# Antibody Fv design against a Streptomyces phosphopantetheine-binding protein

Target sequence: MTDETPDRPSIAEFLTAVVRGLGLEGTELDPDVPLGTQVSVESVRMIELAILLEEELGLDLPPDLDLRKCSPQELYGVLTG

Starting Fv, numbered sequentially along each chain: VH: EVQLVESGGGLIQPGGSLRLSCAASGLTSSRDRDSWVRQAPGKGLEWVSVIIGRRQRYYADSVKGRFTISRDNSKNTLYLQMNSLRAEDTAVYYCARLHGHLASWGQGTLVTVSS VL: DIQMTQSPSSLSASVGDRVTITCQASQDIYKSLNWYQQKPGKAPKLLIYDASNRATGVPSRFSGSGSGTDFTFTISSLQPEDIATYYCQQIPTFIGTFGQGTRLEIK

The two are predicted to dock like this:
């Protein structure tokens, strides 16, 4: 995809980034299930995910958001809305 | 593990400003979680602020709007700009770095806010 | 805001005793909780990360357990050098609040 999508990644691109940032390559995440209930995630991986989202997708986390309590779909909506 | 050294503390009157610095002995990475944590005399640890990546910055409610965290990766230095200081900001201020599972803390710098 | 309630606030024990300190979060933080040791006049030192993992170089007598809201830190056999204040810290977001601390003294 060219630079004409700089303002919003697709849900598929987002899910790929989440899987990679959490170190879960090969895992298929359920977009409707909170991250913390479907995968076990170390706190260092949440930090790496936050950095990866900023660097690759231009997305910043809300200051009070607990990523483990969000489904990927909810997180996508919050970060891209 | 890196060595962290804080500086810039001192005595200041209420309403004043100070800028704290934290020099790191090793290169700063975008992967580092750099924090300021303070400890009032005889009290427990209180988280103050964190910076992650280039622009993700977060603050405790008690300092929002008055304190600004920043870092200059080319100088390996973390900063805390403290404005509108109050007596309750009196504390030893530590910088801390989390890189993977490695945590480094500086020795602290004392800030005293008093008439 | 997530509140961390740490108990007891102070504790006195003998060398060789098993020491237990607890920390309770006001919301479910999964396993996102660290334990720190702070000796008088010194900076804190990370002992346990993500509820149960010992940091590099930390003696095996230190351990942690728990998930959700209830967390336990244990020293299996207290040593004289363990005199310190111990803090828990929640880290499920980038905002990381500390418990009030537990001062540990040796009889």
């Amino acid at each position: 995809m060219t630079d004409e999508t700089p303002d919003r990644p697709s849900i598929a691109e987002f899910l790929t980034a989440v899987v990679r940032g959490l170190g879960l390559e090969g895992t298929e995440l359920d977009p409707d299930v909170p991250l913390g209930t479907q995968v076990s995630v170390e706190s260092v991986r949440m930090i790496e995910l936050a950095i990866l989202l900023e660097e690759e997708l231009g997305l910043d986390l809300p200051p009070d958001l607990d990523l483990r309590k969000c489904s990927p779909q909810e997180l996508y909506g919050v970060l891209t809305g | 593990e890196v060595q962290l050294v804080e500086s810039g503390g001192g005595l200041i009157q209420p309403g004043g400003s100070l800028r704290l610095s934290c020099a790191a002995s090793g290169l700063t990475s975008s992967r580092d979680r750099d924090s300021w944590v303070r400890q009032a005399p005889g009290k427990g640890l209180e988280w103050v602020s964190v910076i992650i990546g280039r622009r993700q910055r977060y603050y405790a409610d008690s300092v929002k709007g008055r304190f600004t965290i920043s870092r200059d990766n080319s100088k390996n230095t973390l900063y805390l700009q403290m404005n509108s200081l109050r007596a309750e900001d009196t504390a030893v201020y530590y910088c801390a770095r989390l890189h993977g599972h490695l945590a480094s803390w500086g020795q602290g710098t004392l800030v005293t806010v008093s008439s | 805001d997530i509140q961390m309630t740490q108990s007891p606030s102070s504790l006195s024990a003998s060398v060789g005793d098993r020491v237990t300190i607890t920390c309770q979060a006001s919301q479910d933080i999964y396993k996102s909780l660290n334990w720190y040791q702070q000796k008088p006049g010194k900076a804190p030192k990370l002992l346990i990360y993500d509820a149960s993992n010992r940091a590099t170089g930390v003696p095996s007598r230190f351990s942690g357990s728990g998930s959700g809201t209830d967390f336990t830190f244990t020293i299996s056999s207290l040593q004289p050098e363990d005199i310190a204040t111990y803090y828990c810290q929640q880290i499920p977001t980038f905002i990381g609040t500390f418990g009030q601390g537990t001062r540990l003294e040796i009889k």

All structures and binding outcomes here are computed predictions, and none is an experimental measurement.

## Heavy CDRs and light CDR3

Round 1 changes heavy Arg33 to Tyr and light Ile95 to Arg, which rest against target Ile47 and Pro63 respectively. Predicted affinity increases, and this design becomes the incumbent. Heavy Tyr33 keeps the Ile47 contact, while light Arg95 forms a salt bridge with target Asp64. An aromatic ring beside a hydrophobic residue and a cation beside an acid could each contribute.

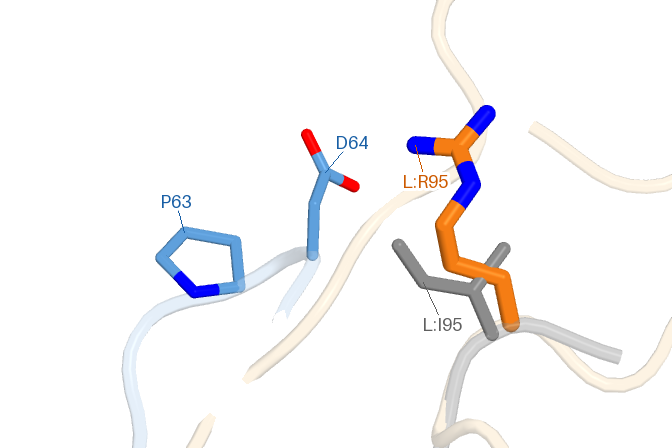
Light Ile95 to Arg near target Pro63 and Asp64, with the old side chain gray, the new one orange and target residues blue. These views use one predicted model apiece and draw its polar contacts as dashes; only those that persist from model to model count as bonds in the text.

Round 2 edits heavy Ser30 to His, Arg31 to Lys, Ile52 to Phe and Arg54 to Tyr. The old residues hydrogen-bond to target Glu55, bridge to Glu48, touch Ile51 and bond through the backbone to Glu54, respectively. Predicted affinity is essentially unchanged, so the incumbent stays. Heavy Phe52 spreads across target Ile47, Ala50 and Ile51, perhaps offsetting the lost Glu55 and Glu48 bonds.

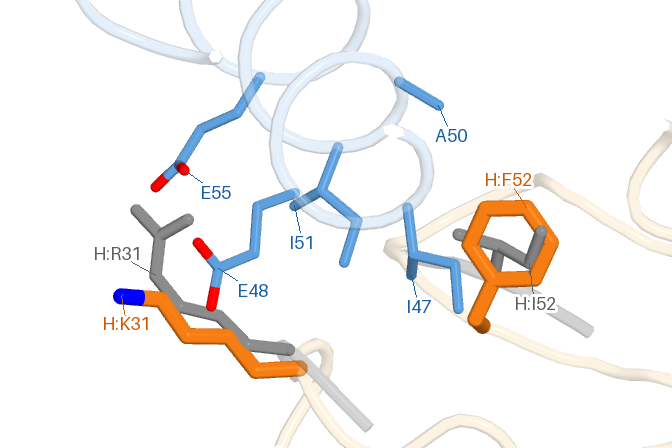
Heavy Ile52 to Phe and Arg31 to Lys, with target Ile47, Glu48, Ala50 and Ile51.

Round 3 combines heavy Arg31 to Lys with light Asp50 to Thr, Ile91 to Asn and Arg95 to Ala. The arginines pair with target Glu48 and Asp64, while light Asp50 hydrogen-bonds to target Ser43 and light Ile91 grazes it. The set is computed to be strongly unfavorable. Both salt bridges and the aspartate's bonds disappear, probably outweighing a new backbone bond from light Asn91 to target Ser43.

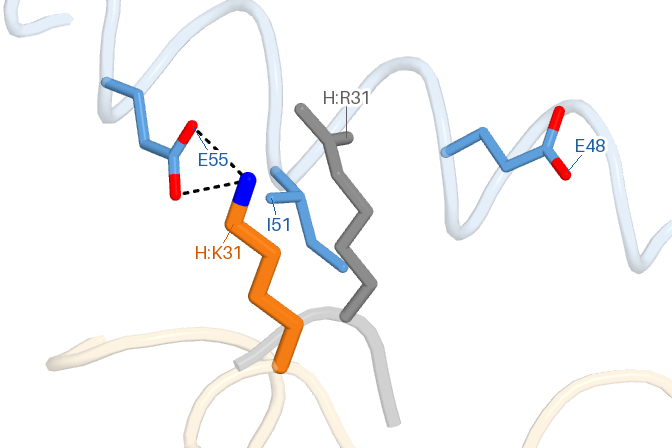
Heavy Arg31 to Lys beside target Glu48, Ile51 and Glu55.

## Around target Ile51

Round 4 changes heavy Ile52 to Val, against target Ile51, and light Ile29 to Arg, where the backbone bonds to target Arg68. The design is inferior by the score. Both contacts survive, but light Gln27 and Asp28 lose their hydrogen bonds to target Lys69, suggesting a disturbed light CDR1.

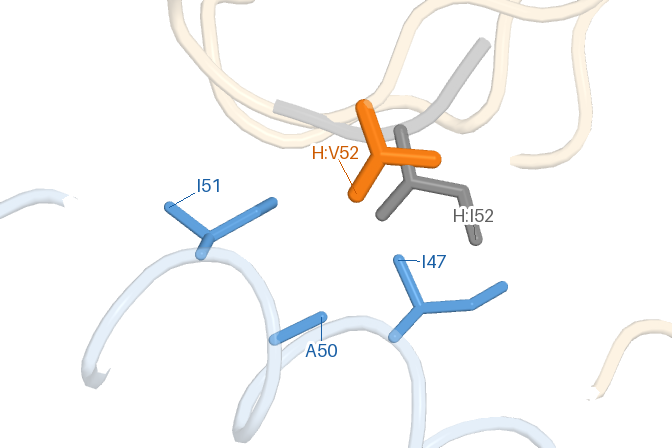
Heavy Ile52 to Val with target Ile47, Ala50 and Ile51.

Round 5 tries heavy Gly53 to Ile and Tyr58 to Ser. The glycine skims target Ile51 and Glu54; the tyrosine lies on target Pro63 and bonds to the Leu61 backbone. Predicted affinity decreases sharply. The complex cannot be modelled reliably, leaving no contacts to interpret.

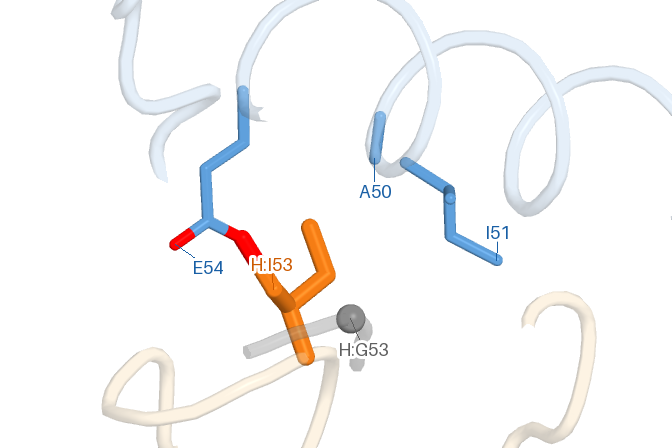
Heavy Gly53 to Ile near target Ala50, Ile51 and Glu54.

Round 6 makes heavy Arg31 to Lys, Ile52 to Leu and Leu98 to Gln, plus light Gly96 to Ser. Heavy Arg31 bridges to target Glu48, heavy Ile52 meets target Ile51, heavy Leu98 brushes target Ile47, and light Gly96 has no stable contact. This combination is superior by the score and replaces the incumbent. Heavy Leu52 still meets Ile51, while heavy Lys31 touches Glu48 without a salt bridge. The contacts do not explain the gain.

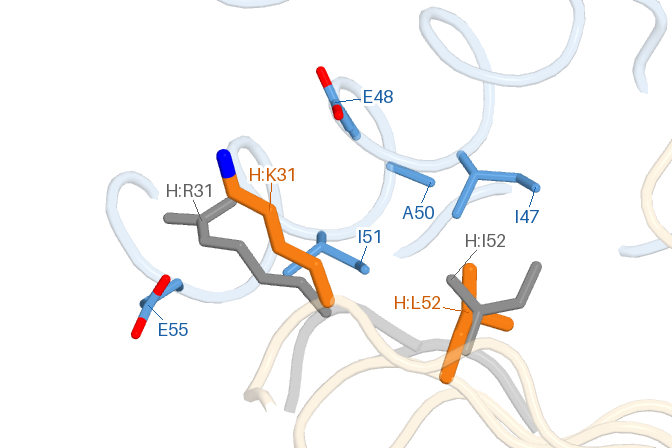
Heavy Arg31 to Lys and Ile52 to Leu, with target Ile47, Glu48 and Ile51.

## Target Ser43, Arg68 and the Leu61 loop

Round 7 pairs heavy Gly53 to Ala, beside target Ile51 and Glu54, with light Ser32 to Pro, where the serine hydrogen-bonds to target Arg68. The result is far inferior by the score. Proline touches Arg68 but cannot supply that bond. Heavy Ala53 presses on the target helix and heavy Leu52 loses Ile51, so even a methyl group may crowd this spot.

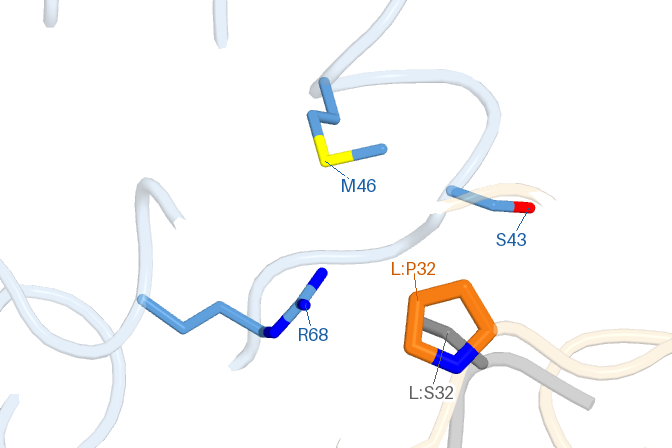
Light Ser32 to Pro with target Ser43, Met46 and Arg68.

Round 8 changes heavy Ser30 to Arg and light Asp50 to Met. The serine grazes target Ile51, and the aspartate bonds to both side chain and backbone of target Ser43. Predicted affinity decreases steeply, despite a new salt bridge from heavy Arg30 to target Glu55. Light Met50 leans on target Glu42 instead, and losing the Ser43 bonds is a likely cost.

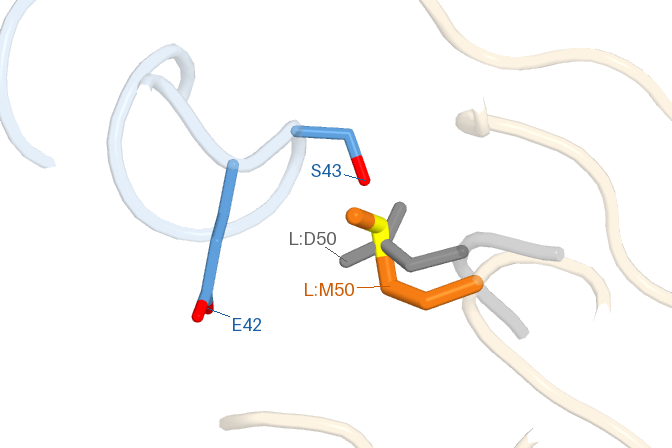
Light Asp50 to Met beside target Glu42 and Ser43.

Round 9 introduces heavy Leu52 to Phe and Gln56 to Arg, with light Tyr30 to Ile and Phe94 to Ser. Heavy Leu52 touches target Ile51, and heavy Gln56 bonds to the target Ala50 and Leu61 backbones. Light Tyr30 covers target Gly36, Arg68 and Lys69, and light Phe94 covers target Ile47, Ala50 and Leu61. These edits are computed to be highly unfavorable. Heavy Arg56 trades the Ala50 bond for a salt bridge to target Glu54, and light Ser94 leaves the hydrophobic patch, plausibly the larger loss.

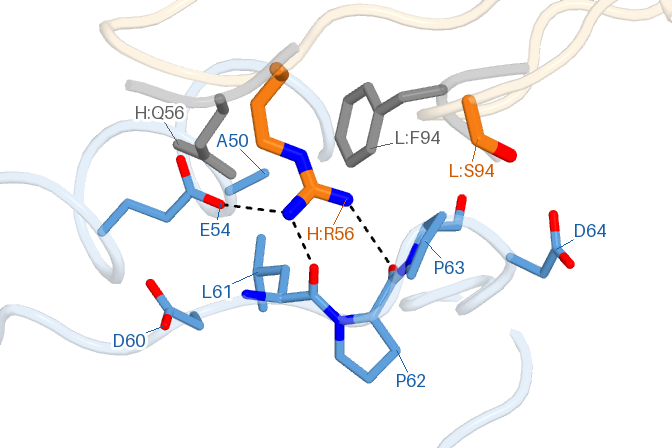
Heavy Gln56 to Arg and light Phe94 to Ser, with target Ala50, Glu54, Leu61 and Pro63.

Round 10 tests heavy Ser30 to Leu and Tyr58 to Trp, with light Gln27 to Glu and Asp50 to His. The heavy residues lie by target Ile51 and Leu61/Pro63; the light ones hydrogen-bond to target Lys69 and Ser43. Predicted affinity decreases. Light Glu27 gains a salt bridge to Lys69, but heavy Trp58 loses the Leu61 backbone bond and light His50 loses Ser43. The latter recalls rounds 3 and 8.

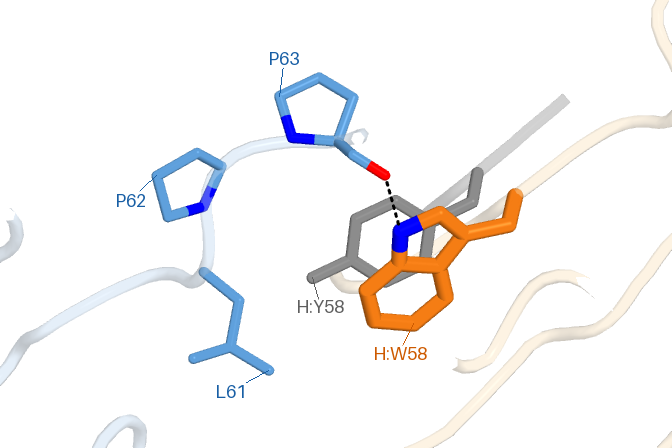
Heavy Tyr58 to Trp with target Leu61, Pro62 and Pro63.

Round 11 changes heavy Arg54 to Tyr, whose backbone bonds to target Glu54, and light Tyr30 to Trp, over target Gly36, Arg68 and Lys69. The pair is computed to be unfavorable. Those contacts persist, but light Asp28 loses its backbone bond to Lys69, possibly because the larger neighboring ring shifts the loop.

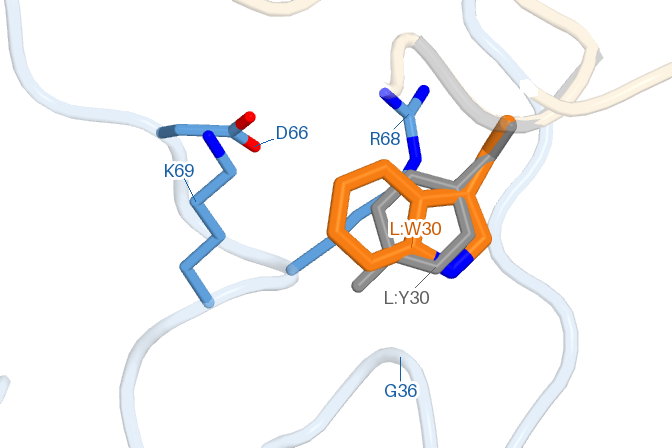
Light Tyr30 to Trp near target Gly36, Arg68 and Lys69.

## The target helix from Ser43 to Glu54

Round 12 takes heavy Gly53 to Arg, next to target Ile51 and Glu54, and light Ile91 to Thr, against target Ser43. By the score, the design is markedly inferior. Light Thr91 gains a hydrogen bond to Ser43, but heavy Arg53 meets target Ile51 and Glu55 without forming a salt bridge. Light CDR1 also loses its bonds to target Lys69, hinting that added bulk shifts the fit.

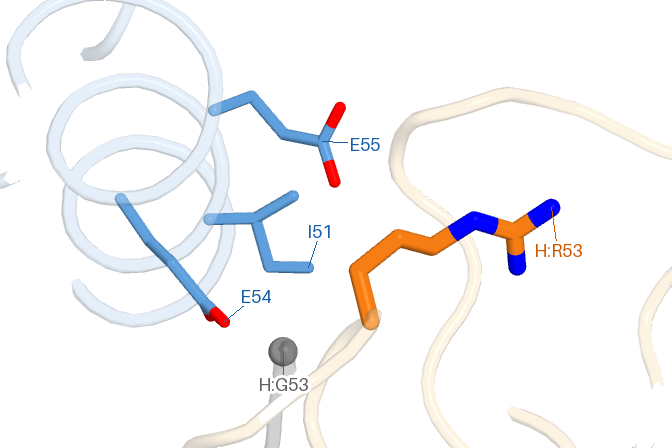
Heavy Gly53 to Arg with target Ile51, Glu54 and Glu55.

Round 13 combines heavy Ser30 to Asn, Gly53 to Gln and Arg54 to Lys with light Asp28 to Tyr. The first two skim target Ile51; the others make backbone bonds to target Glu54 and Lys69. Predicted affinity decreases. Both backbone bonds remain, and heavy Lys54 adds a salt bridge to target Glu55. Crowding by heavy Gln53, now against Ile51, is again a candidate.

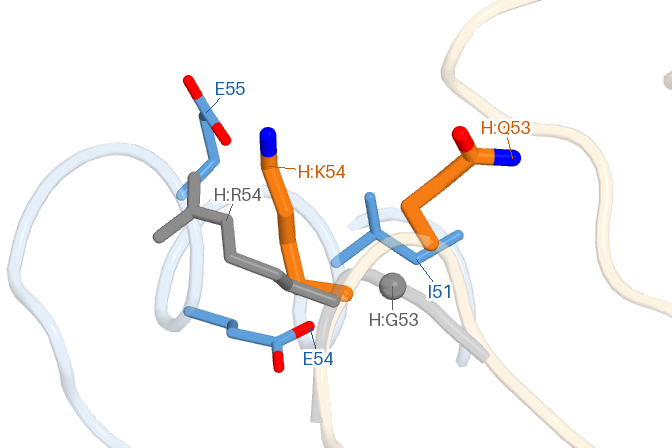
Heavy Arg54 to Lys and Gly53 to Gln, with target Ile51, Glu54 and Glu55.

Round 14 edits heavy Lys31 to Met, against target Glu48, and heavy Gly100 to Met, just within reach of target Val44. This is computed to be unfavorable. Heavy Met31 adds contact with target Ile51, while heavy Met100 stays peripheral. Removing a positive charge beside Glu48 may hurt, as may losing the light Asp28 backbone bond to target Lys69.

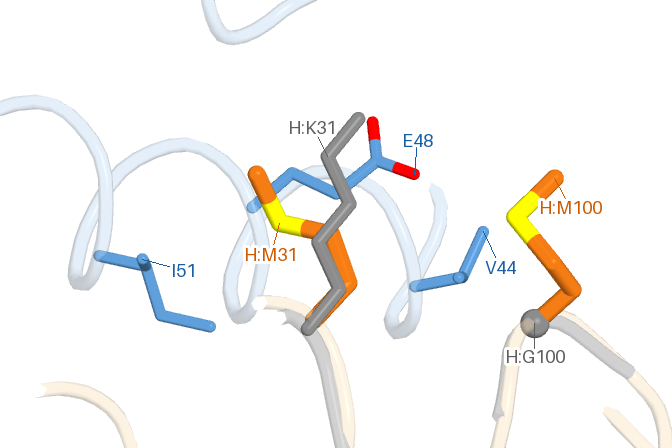
Heavy Lys31 to Met and Gly100 to Met, with target Val44, Glu48 and Ile51.

## The target loop around Leu61 and Pro63

Round 15 tries heavy Tyr58 to Asp and Gln98 to His. The tyrosine contacts target Leu61 and Pro63, and the glutamine brushes target Val44 and Ile47. The design is about level by the score, and the incumbent stands. Heavy Asp58 keeps Pro63 but loses the Leu61 backbone bond, which therefore seems dispensable here. Added light CDR3 contacts with target Pro63 and Asp64 may compensate.

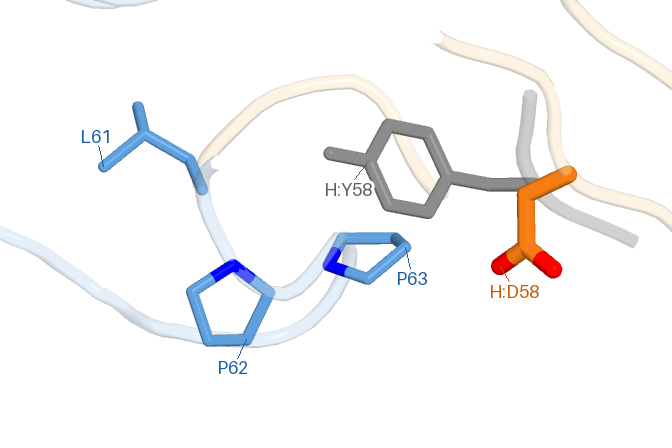
Heavy Tyr58 to Asp beside target Leu61, Pro62 and Pro63.

Round 16 changes light Pro92 to Ala and Phe94 to Met. The proline grazes target Met46, Asp66 and Arg68; the ring sits on target Ile47, Ala50 and Leu61. Predicted affinity increases, making this the incumbent. Light Met94 retains only Leu61, while heavy His101 gains a hydrogen bond to target Glu42 and light Asp50 settles against target Ser43. A more flexible, still hydrophobic loop may seat the Fv better.

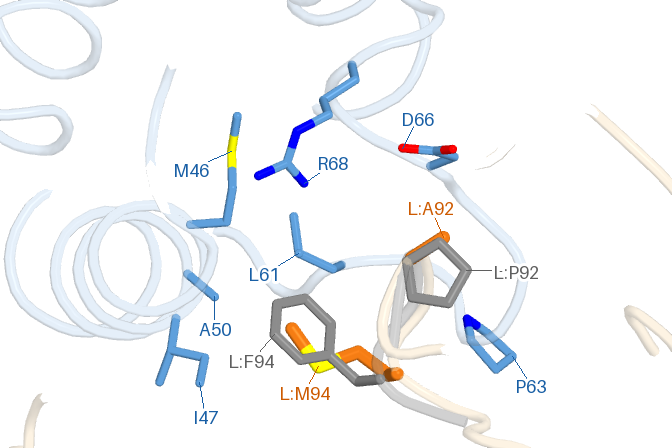
Light Phe94 to Met and Pro92 to Ala, with target Met46, Ile47, Leu61 and Asp66.

Round 17 makes heavy Gly53 to Tyr, beside target Ile51 and Glu54, and heavy Gln56 to Asn, where the glutamine bonds to the target Ala50 and Leu61 backbones. The pair is computed to be very unfavorable. The shorter asparagine bonds to Glu54 instead. Heavy Tyr53 lies on the helix and heavy Leu52 loses Ile51, as in round 7, so both reach and crowding may matter.

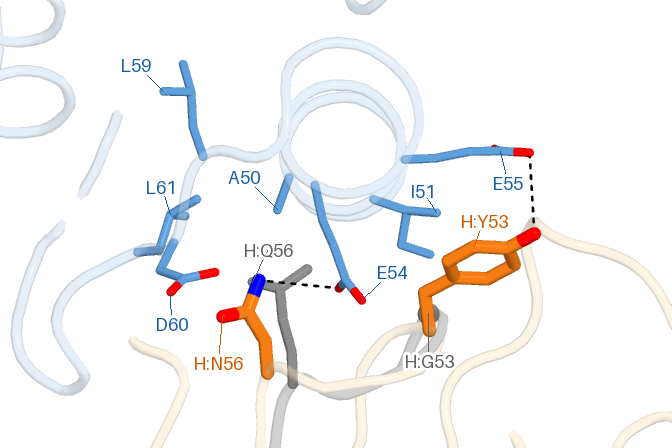
Heavy Gln56 to Asn and Gly53 to Tyr, with target Ala50, Ile51, Glu54 and Leu61.

Round 18 combines heavy Arg55 to Tyr and Tyr58 to Lys with light Ser32 to Asp and Ala92 to Gly. Heavy Arg55 bridges to target Asp60 and bonds to the Gly58 backbone, and heavy Tyr58 contacts target Leu61 and Pro63. Light Ser32 bonds to target Arg68, and light Ala92 skims target Leu65 and Asp66. Predicted affinity decreases greatly. New salt bridges, heavy Lys58 to Asp60 and light Asp32 to Arg68, apparently cannot offset the loss of the arginine's side-chain bonds or a looser light CDR3.

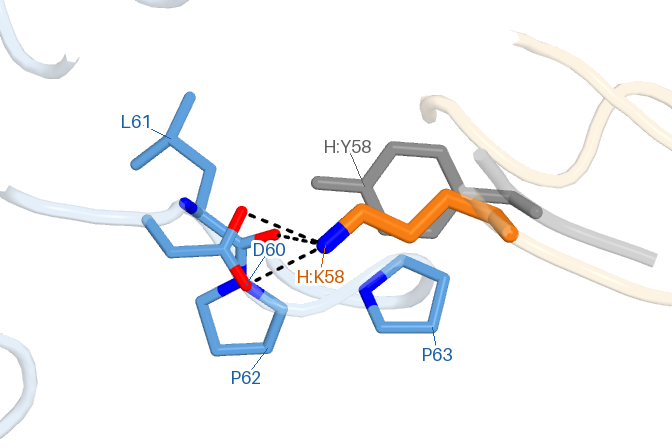
Heavy Tyr58 to Lys with target Asp60, Leu61 and Pro63.

## What the target wants

The best design carries the edits of rounds 1, 6 and 16. It is far superior to the start by the score, with a confidently modelled interface.

Final Fv: VH: EVQLVESGGGLIQPGGSLRLSCAASGLTSSKDYDSWVRQAPGKGLEWVSVILGRRQRYYADSVKGRFTISRDNSKNTLYLQMNSLRAEDTAVYYCARQHGHLASWGQGTLVTVSS VL: DIQMTQSPSSLSASVGDRVTITCQASQDIYKSLNWYQQKPGKAPKLLIYDASNRATGVPSRFSGSGSGTDFTFTISSLQPEDIATYYCQQIATMRSTFGQGTRLEIK

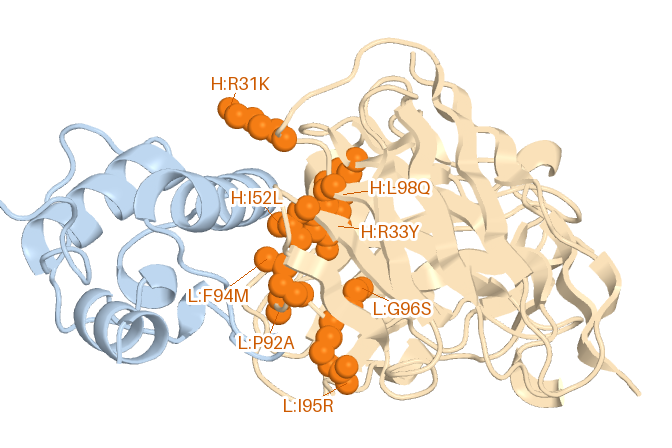
The final complex, with the target pale blue, the binder pale orange and side chains that differ from the start as orange spheres.

The predictions favor hydrophobic cover for target Ile47, Ile51 and Leu61, supplied by heavy Tyr33, heavy Leu52 and light Met94. They favor arginines at heavy 55 and light 95, opposite target Asp60 and Asp64. Polar anchors complete the interface: heavy Gln56 to the target Ala50 and Leu61 backbones, light Asp50 to target Ser43, and light Ser32 to target Arg68, with light Tyr30 lying alongside. Heavy 58, over target Pro63, can accept Asp in place of Tyr in at least one context.

The predictions argue against any side chain at heavy Gly53, replacing light Asp50, or putting a small polar residue at light 94. Extra salt bridges to target Glu55 do not rescue the designs that carry them. Because every round combines edits, each single-position preference remains an inference.